# Mutations in a minibinder against a putative pterin-4-alpha-carbinolamine dehydratase

The target is a putative pterin-4-alpha-carbinolamine dehydratase from Mycobacteriaceae.

Target sequence: MAVLTNDQVDAALVDLPNWERAAGALRRSVKFPAFLDGIDAVRRVAEFAEQKDHHPDIDIRWRTVTFALVTHSAGGITEKDVEMAGEIDRILGL

Starting binder sequence: QVTVVVLDVGDMRIRARLSDGNLKIAVKFANEADEDTAKRYGNRAIAALRANPEFRKALKNPKALDDLPKYMRITSTPDGVLVRVDAPITV

In silico complex, binder last:
């Protein structure tokens, strides 16, 4: 799996406008109406991540959940990360 | 070939991708905005791209940008307001 160049990532982010490149990863934070809405969101994303064997880093701070995507084995952002970012948006209705 | 331009203008992050026959623009800003305000930001984003040397160099016919407001769509998201343009480009 090839690491994407910054230009390739920026091109992909046109279709993922709620995601950004931060600290070498694709990152999105979502603030939910209630804490349990965020937990439910994490569970749905986790089920898909297990199915694909590709997992985001997940940070939960009360009602705010932050997803971060990078392919550690490749040492950078890959197409797997871009695909997972899009699937997270779709799963969560975003 | 694909040309990508990323601009930060005020509180707007503007991303544009120009490829054969298509221009996509995405503008996200954190503040909630009514439709008229979001349209103004979208038009400011188009103006910023029009003035950008790298974008102008990639776009052979600058008049192709004159119709872009017709393709503007505004969406509210939990993270704020999103203005998108997805337009065919005839050059």
């Amino acid at each position: 799996m090839a690491v994407l160049t910054n230009d390739q990532v920026d091109a992909a982010l046109v279709d993922l406008p709620n995601w950004e490149r931060a600290a070498g990863a694709l990152r999105r934070s979502v603030k939910f109406p209630a804490f349990l809405d965020g937990i439910d969101a994490v569970r749905r994303v986790a089920e898909f991540a297990e199915q694909k064997d590709h997992h985001p880093d997940i940070d939960i701070r009360w009602r705010t959940v932050t997803f971060a995507l990078v392919t550690h084995s490749a040492g950078g952002i890959t197409e797997k990360d871009v695909e997972m970012a899009g699937e997270i948006d779709r799963i969560l209705g975003l | 070939q694909v040309t990508v331009v990323v601009l930060d203008v005020g509180d707007m992050r503007i991303r544009a991708r120009l490829s054969d026959g298509n221009l996509k623009i995405a503008v996200k800003f954190a503040n909630e905005a009514d439709e008229d305000t979001a349209k103004r930001y979208g038009n400011r984003a188009i103006a910023a791209l029009r003035a950008n040397p790298e974008f102008r160099k990639a776009l052979k016919n600058p008049k192709a940008l004159d119709d872009l407001p017709k393709y503007m769509r505004i969406t509210s998201t939990p993270d704020g307001v999103l203005v998108r343009v997805d337009a065919p480009i005839t050059v």

All structures and outcomes here come from computed predictions rather than measurements.

## Variant 1: Asn31 to aspartate

With aspartate in place of Asn31, the binder is predicted to bind the target about as tightly as before. Neither side chain makes steady target contact from this loop, so the added charge has no evident partner. The starting design remains the incumbent, the best design so far.

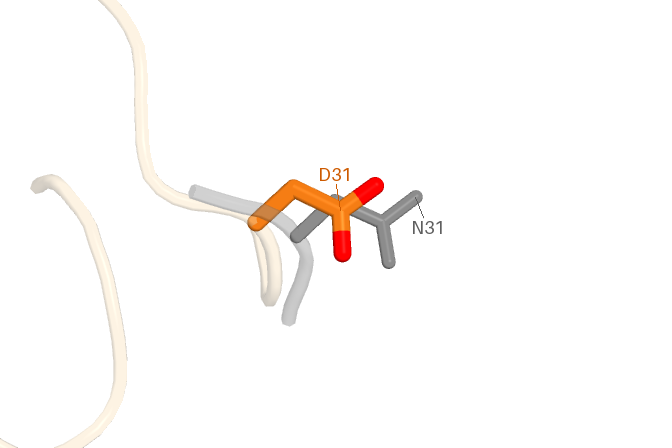
Aspartate (orange) in place of Asn31 (gray), with no target residue (blue in other close-ups) near enough to draw. The close-ups each come from a single predicted structure, whose polar contacts are dashed; some don't hold up in repeat predictions, and the text doesn't count them.

## Variant 2: Pro78 to leucine, Asp79 to lysine

With leucine in place of Pro78 and lysine in place of Asp79, predicted binding weakens. This binder loop gives up proline's packing against target Leu94 and aspartate's salt bridge to target Arg28. Lys79 hydrogen-bonds to the backbone of target Ser29, and binder Arg84 pairs with target Asp15, but these gains apparently fail to compensate. Neither mutation is kept.

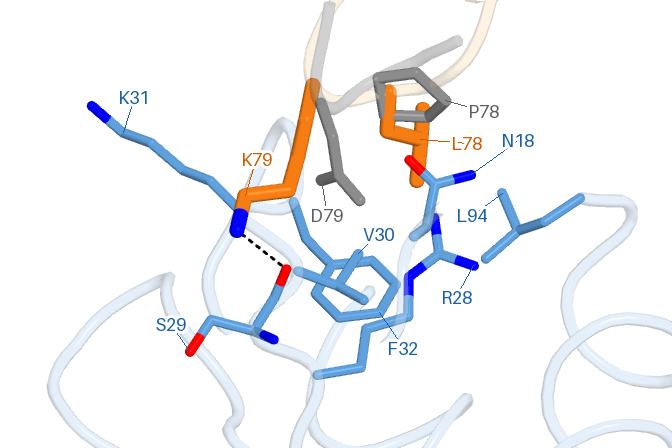
Leucine in place of Pro78 and lysine in place of Asp79, near target Arg28, Ser29, Lys31 and Leu94.

## Variant 3: Val4 to isoleucine, Asp79 to threonine

Isoleucine in place of Val4 and threonine in place of Asp79 amount to a large downgrade in predicted binding. In the incumbent, Val4 on the first strand rests against target Asp10 and Ala11, while Asp79 pairs with target Arg28. The variant cannot be placed reliably on the target, so crowding and lost charge are only possible explanations. The pair is discarded.

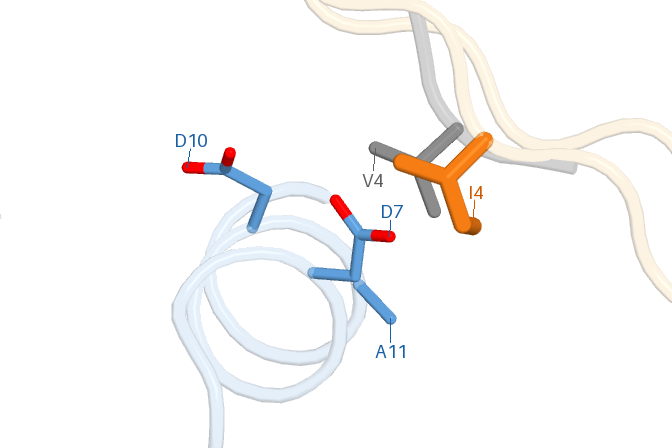
Isoleucine in place of Val4, near target Asp7, Asp10 and Ala11.

## Variant 4: Leu82 to valine

Valine in place of Leu82 is predicted to favor complex formation. Both side chains pack against target Pro17 from the binder's fifth strand, so the contacts alone do not explain the gain. The shorter, beta-branched valine may suit the strand or fit the proline ring better. This variant becomes the incumbent.

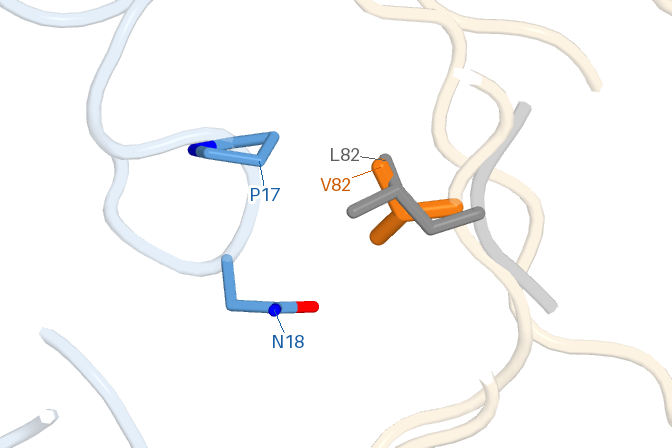
Valine in place of Leu82, beside target Pro17 and Asn18.

## Variant 5: Arg15 to valine

With valine in place of Arg15, the binder is predicted to bind far less tightly. Arg15, on the second strand, lies against target Leu13 and Val14, whereas the variant has no dependable bound arrangement. Arginine's long aliphatic stem may supply packing that valine cannot reach, and its charge may also matter near this acidic helix. The incumbent keeps Arg15.

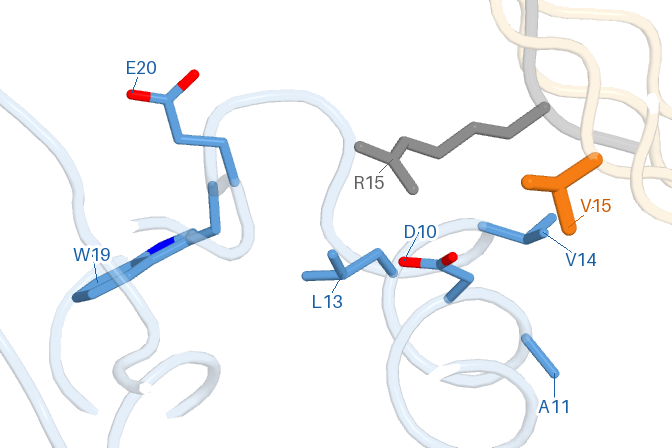
Valine in place of Arg15, near target Asp10, Leu13, Val14 and Glu20.

## Variant 6: Glu54 to lysine, Met72 to phenylalanine

With lysine in place of Glu54 and phenylalanine in place of Met72, modelled binding improves. Neither original residue contacts the target steadily, nor does Phe72 in its loop. Lys54, on the second helix, just grazes target Asp7, and binder Asp79 gains packing against target Asn18. The charge reversal may suit the acidic target surface, but its contribution cannot be separated from that of Phe72. Both are carried forward.

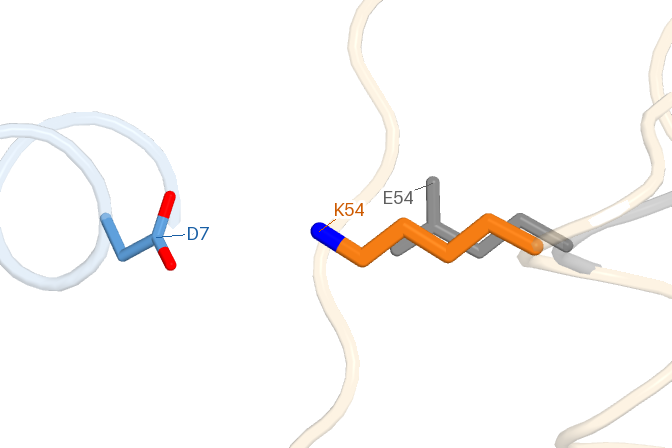
Lysine in place of Glu54, near target Asp7.

## Variant 7: Val6 to isoleucine, Asp79 to asparagine

Isoleucine in place of Val6 and asparagine in place of Asp79 represent a downgrade in computed binding. On the first strand, Ile6 meets target Asp10 as valine does. Asn79 trades the salt bridge to target Arg28 and packing against target Asn18 for a hydrogen bond to the target's Ser29 backbone. Binder Arg15 also gains a bond to the backbone of target Pro17. Lost charge pairing or added bulk could outweigh these bonds, and the incumbent stands.

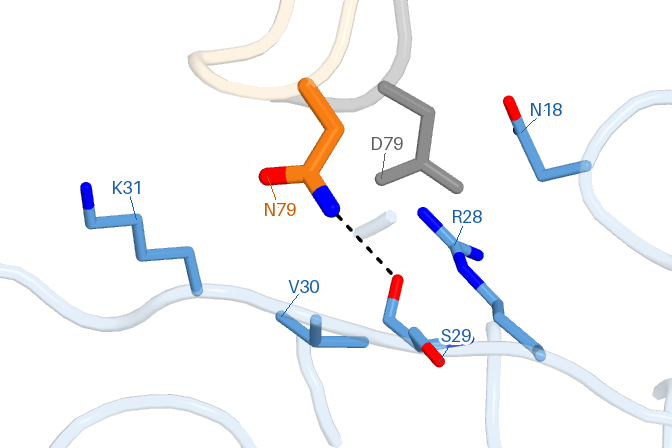
Asparagine in place of Asp79, near target Asn18, Arg28 and Ser29.

## Variant 8: Lys28 to serine, Asp79 to tryptophan

Serine in place of Lys28 and tryptophan in place of Asp79 are expected to strongly disfavor complex formation. Lys28, on the binder's third strand, packs against and hydrogen-bonds to target Asn18, while serine only brushes target Pro17. Trp79 leaves target Asn18 and Arg28 to lie against target Val30 and Leu94 and bond to the Lys31 backbone. The new hydrophobic contact seems a poor exchange for the lost polar pairings, and both mutations are dropped.

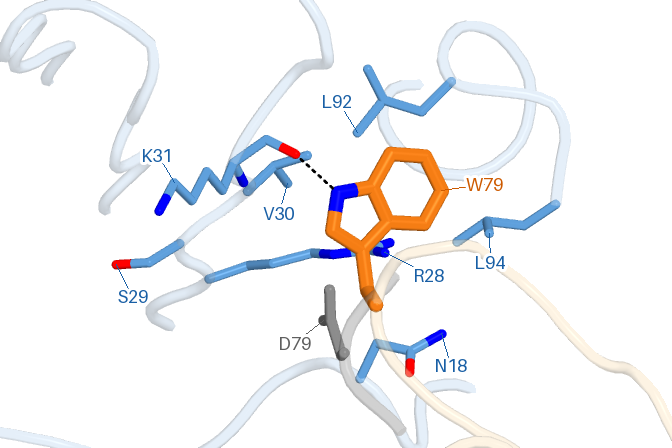
Tryptophan in place of Asp79, near target Arg28, Val30, Lys31 and Leu94.

## Variant 9: Arg15 to leucine, Asp79 to leucine

With leucine in place of both Arg15 and Asp79, the binder is predicted to bind much less tightly. Leu15 retains packing against target Leu13 and Val14 and adds Pro17. Leu79 contacts target Val30 instead of Asn18 and Arg28. Nonpolar contact apparently cannot replace what the charged residues provide, though their shares are unresolved. The incumbent is unchanged.

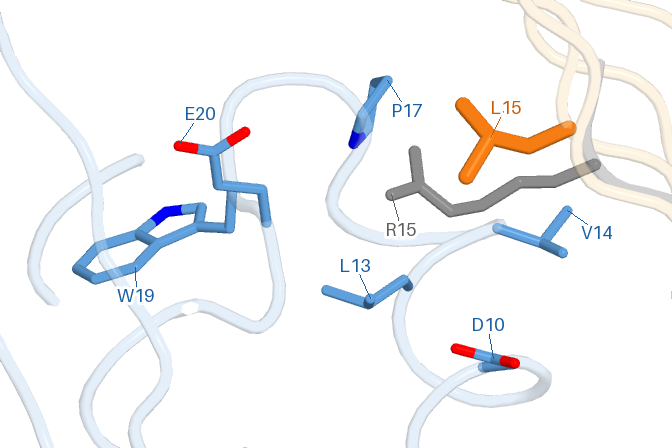
Leucine in place of Arg15, beside target Leu13, Val14 and Pro17.

## Variant 10: Ala16 to isoleucine, Lys24 to histidine, Arg84 to glutamine

With isoleucine in place of Ala16, histidine in place of Lys24 and glutamine in place of Arg84, predicted binding weakens sharply. Binder position 16 scarcely reaches target Val14 either way. On the third strand, the shorter, mostly neutral His24 loses lysine's salt bridge to target Asp15, a plausible cost. Gln84 only skims target Pro17, where arginine packs, although binder Ala26 gains contact with target Val14. None of the three is kept.

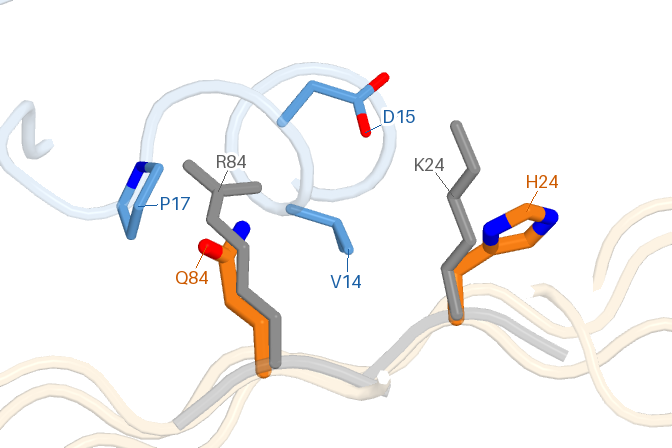
Glutamine in place of Arg84 and histidine in place of Lys24, near target Val14, Asp15 and Pro17.

## Variant 11: Ile25 to phenylalanine, Thr77 to asparagine

Phenylalanine in place of Ile25 and asparagine in place of Thr77 count as a downgrade in modelled binding. Strand position 25 stays in marginal contact with target Val14. Loop position 77 moves from grazing target Asn18 and Arg28 to packing against target Leu94. Binder Arg13 gains a salt bridge to target Glu20, while binder Asp79 loses its packing against target Asn18. These mixed changes offer no clear explanation, and the variant is set aside.

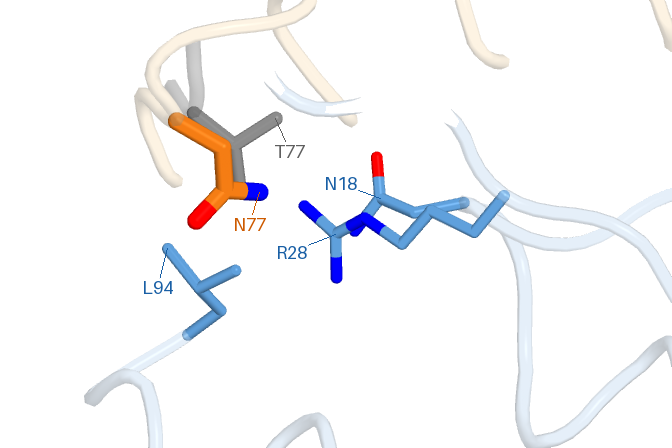
Asparagine in place of Thr77, near target Asn18, Arg28 and Leu94.

## Variant 12: Asn31 to aspartate, Phe55 to methionine, Val81 to threonine

Aspartate in place of Asn31, methionine in place of Phe55 and threonine in place of Val81 are together predicted to favor complex formation. These positions, in a loop, the second helix and the fifth strand, make no steady target contact before or after. Binder Asp79 even loses its contacts with target Asn18 and Arg28, so the interface does not explain the gain. Asp31 alone is neutral in variant 1, which suggests a role for the other mutations or the combination. All three enter the incumbent.

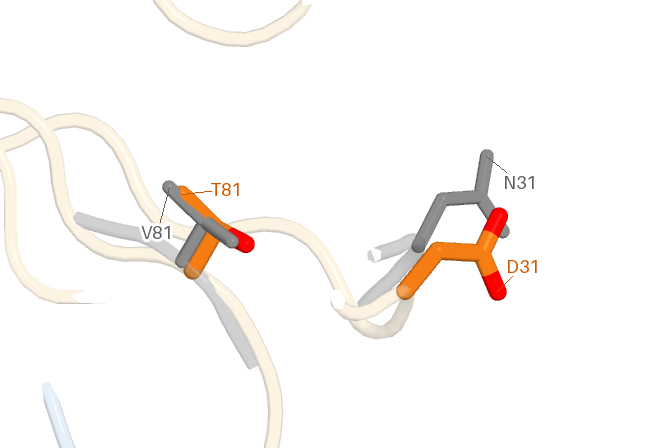
Aspartate in place of Asn31 and threonine in place of Val81, with no target residue close enough to show.

## Variant 13: Arg17 to methionine

With methionine in place of Arg17, the binder is expected to bind less tightly. From the second strand, Arg17 packs against target Ala11 and Val14, hydrogen-bonds to the Ala11 backbone and forms a salt bridge with target Asp15. Methionine retains only the Ala11 packing, although binder Lys24 gains contact with target Val14. This single mutation suggests that the guanidinium group's polar contacts matter, and Arg17 stays.

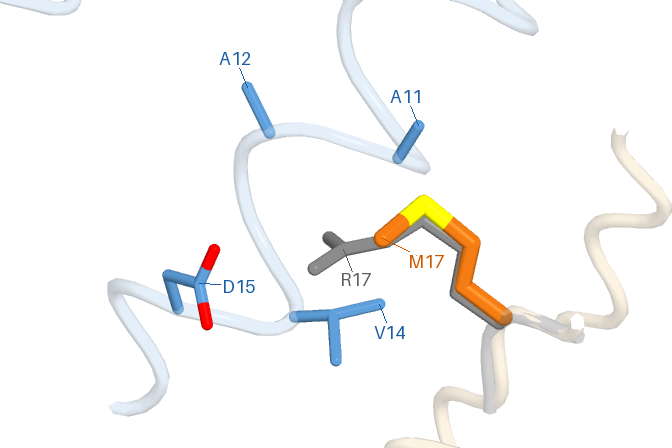
Methionine in place of Arg17, beside target Ala11, Val14 and Asp15.

## Variant 14: Tyr41 to alanine, Lys63 to aspartate

With alanine in place of Tyr41 and aspartate in place of Lys63, computed binding holds steady. These positions on the binder's first and third helices have no lasting target contact in either form, which may explain the tolerance. The incumbent is retained.

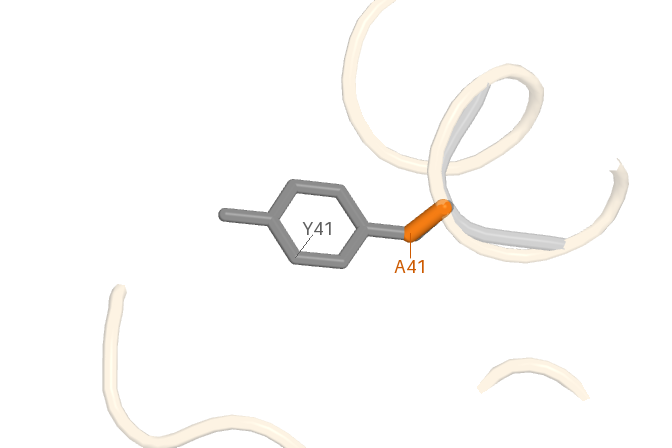
Alanine in place of Tyr41, with no target residue within drawing range.

## Variant 15: Val82 to alanine

Alanine in place of Val82 is a downgrade in predicted binding. Alanine still touches target Pro17, binder Ala26 gains packing against target Val14, and binder Arg84 bonds to the backbone of target Asp15, so no lost contact accounts for the result. Since valine outperforms both leucine and alanine, intermediate size or beta branching may be what this strand position needs. Val82 stays.

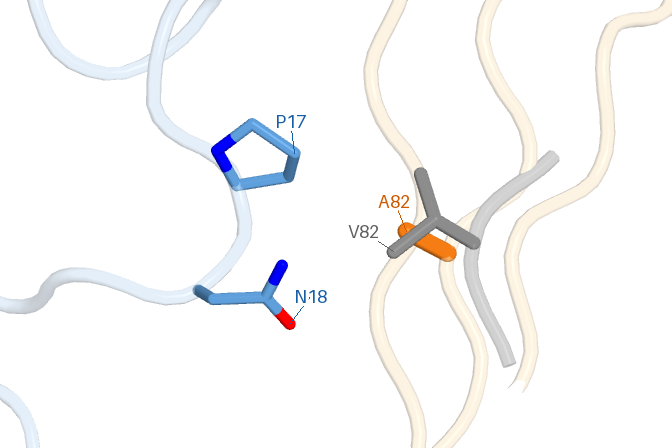
Alanine in place of Val82, beside target Pro17 and Asn18.

## Variant 16: Arg17 to methionine, Ala26 to asparagine

Methionine in place of Arg17 and asparagine in place of Ala26 are predicted to greatly disfavor complex formation. Met17 keeps packing against target Ala11 and Val14 but loses arginine's salt bridge and hydrogen bond. Asn26, on the third strand, retains alanine's contact with target Pro17 and adds hydrogen bonds to the backbone of target Leu13 and Val14. The drop exceeds that for Met17 alone, suggesting that accommodating a larger, polar residue costs more than these bonds return. Both mutations are rejected.

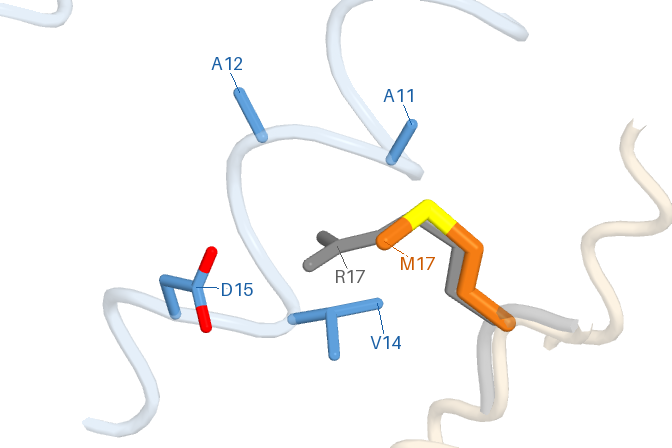
Methionine in place of Arg17, near target Ala11, Ala12, Val14 and Asp15.

## Variant 17: Arg15 to tyrosine, Lys24 to tyrosine

With tyrosine in place of both Arg15 and Lys24, the modelled binder holds the target far less tightly. Tyr15 keeps the contacts with target Leu13 and Val14 and adds Pro17. Tyr24 rests against target Val14 instead of pairing with target Asp15, and binder Arg17 loses its packing against target Ala11. Removing two positive charges beside an acidic helix probably outweighs the aromatic packing. The incumbent stands.

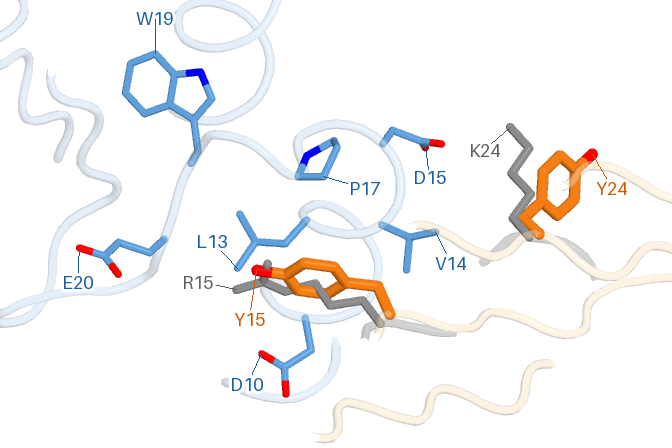
Tyrosine in place of Arg15 and Lys24, near target Leu13, Val14, Asp15 and Pro17.

## Variant 18: Val2 to leucine, Asp20 to glycine, Arg84 to serine

With leucine in place of Val2, glycine in place of Asp20 and serine in place of Arg84, predicted binding is essentially unchanged. In the binder's loops, Leu2 gains contact with target Ala11 and position 20 remains unengaged. Ser84 loses arginine's packing against target Pro17. Either these contacts matter little or their effects cancel. The mutations are not adopted.

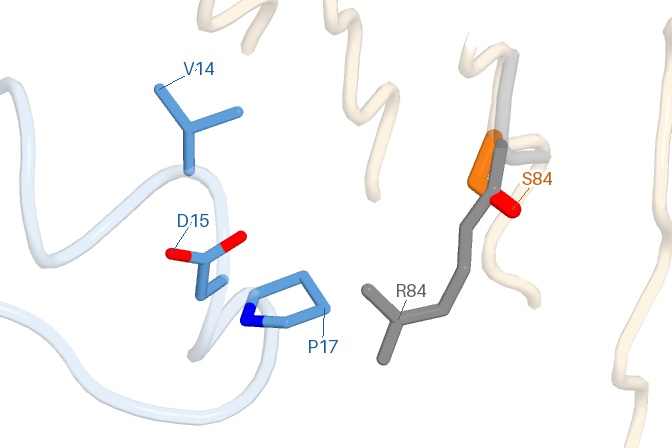
Serine in place of Arg84, near target Val14, Asp15 and Pro17.

## Variant 19: Arg73 to lysine

Lysine in place of Arg73 is a neutral mutation for computed binding. It preserves the charge at a fourth-strand position where neither residue steadily engages the target. The incumbent keeps Arg73.

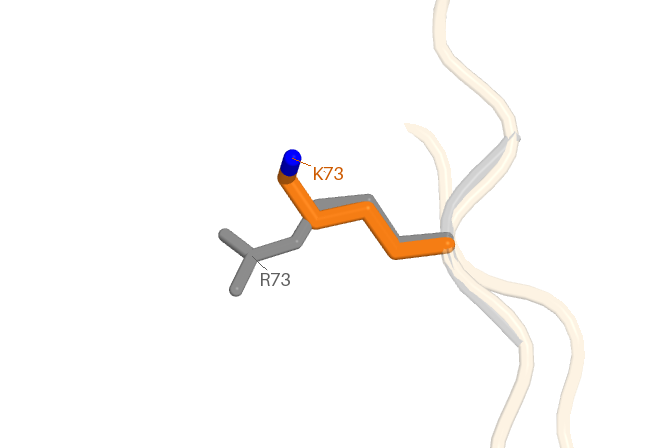
Lysine in place of Arg73, with no target residue near enough to appear.

## The final design and the target's preferences

The best design overall is variant 12, which is predicted to bind far better than the starting design and has a confidently modelled interface. It carries the new residues Asp31, Lys54, Met55, Phe72, Thr81 and Val82.

Final binder sequence: QVTVVVLDVGDMRIRARLSDGNLKIAVKFADEADEDTAKRYGNRAIAALRANPKMRKALKNPKALDDLPKYFRITSTPDGTVVRVDAPITV

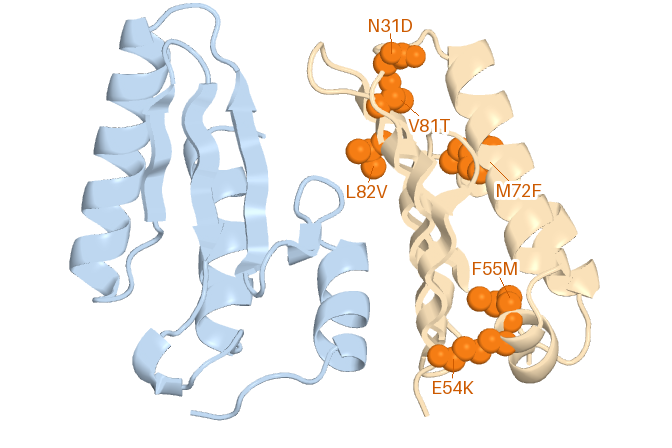
The final complex, with the target in pale blue, the binder in pale orange and side chains that differ from the start as orange spheres.

The predictions favor a binder whose strands present long, positively charged side chains to the target's acidic helix. Binder Arg17 and Lys24 pair with target Asp15, while binder Arg15 lies across target Leu13 and Val14. Single mutations support both arginines, whereas the evidence for Lys24 comes from combinations.

Around these charges, the predictions favor compact nonpolar residues: binder Val4 and Val6 against target Asp10, and binder Ala26 and Val82 against target Pro17. Only position 82 is tested alone, and there valine beats both a larger and a smaller side chain. Binder Lys28 adds a hydrogen bond to target Asn18, while binder Arg84 appears replaceable in at least one combination.

The predictions argue against trading the charges at binder positions 15, 17 and 24 for hydrophobic or aromatic contact, and against enlarging Ala26 to gain hydrogen bonds. Binder Asp79 calls for caution: every variant replacing it fares worse, but each carries another mutation, and the final design does without its salt bridge.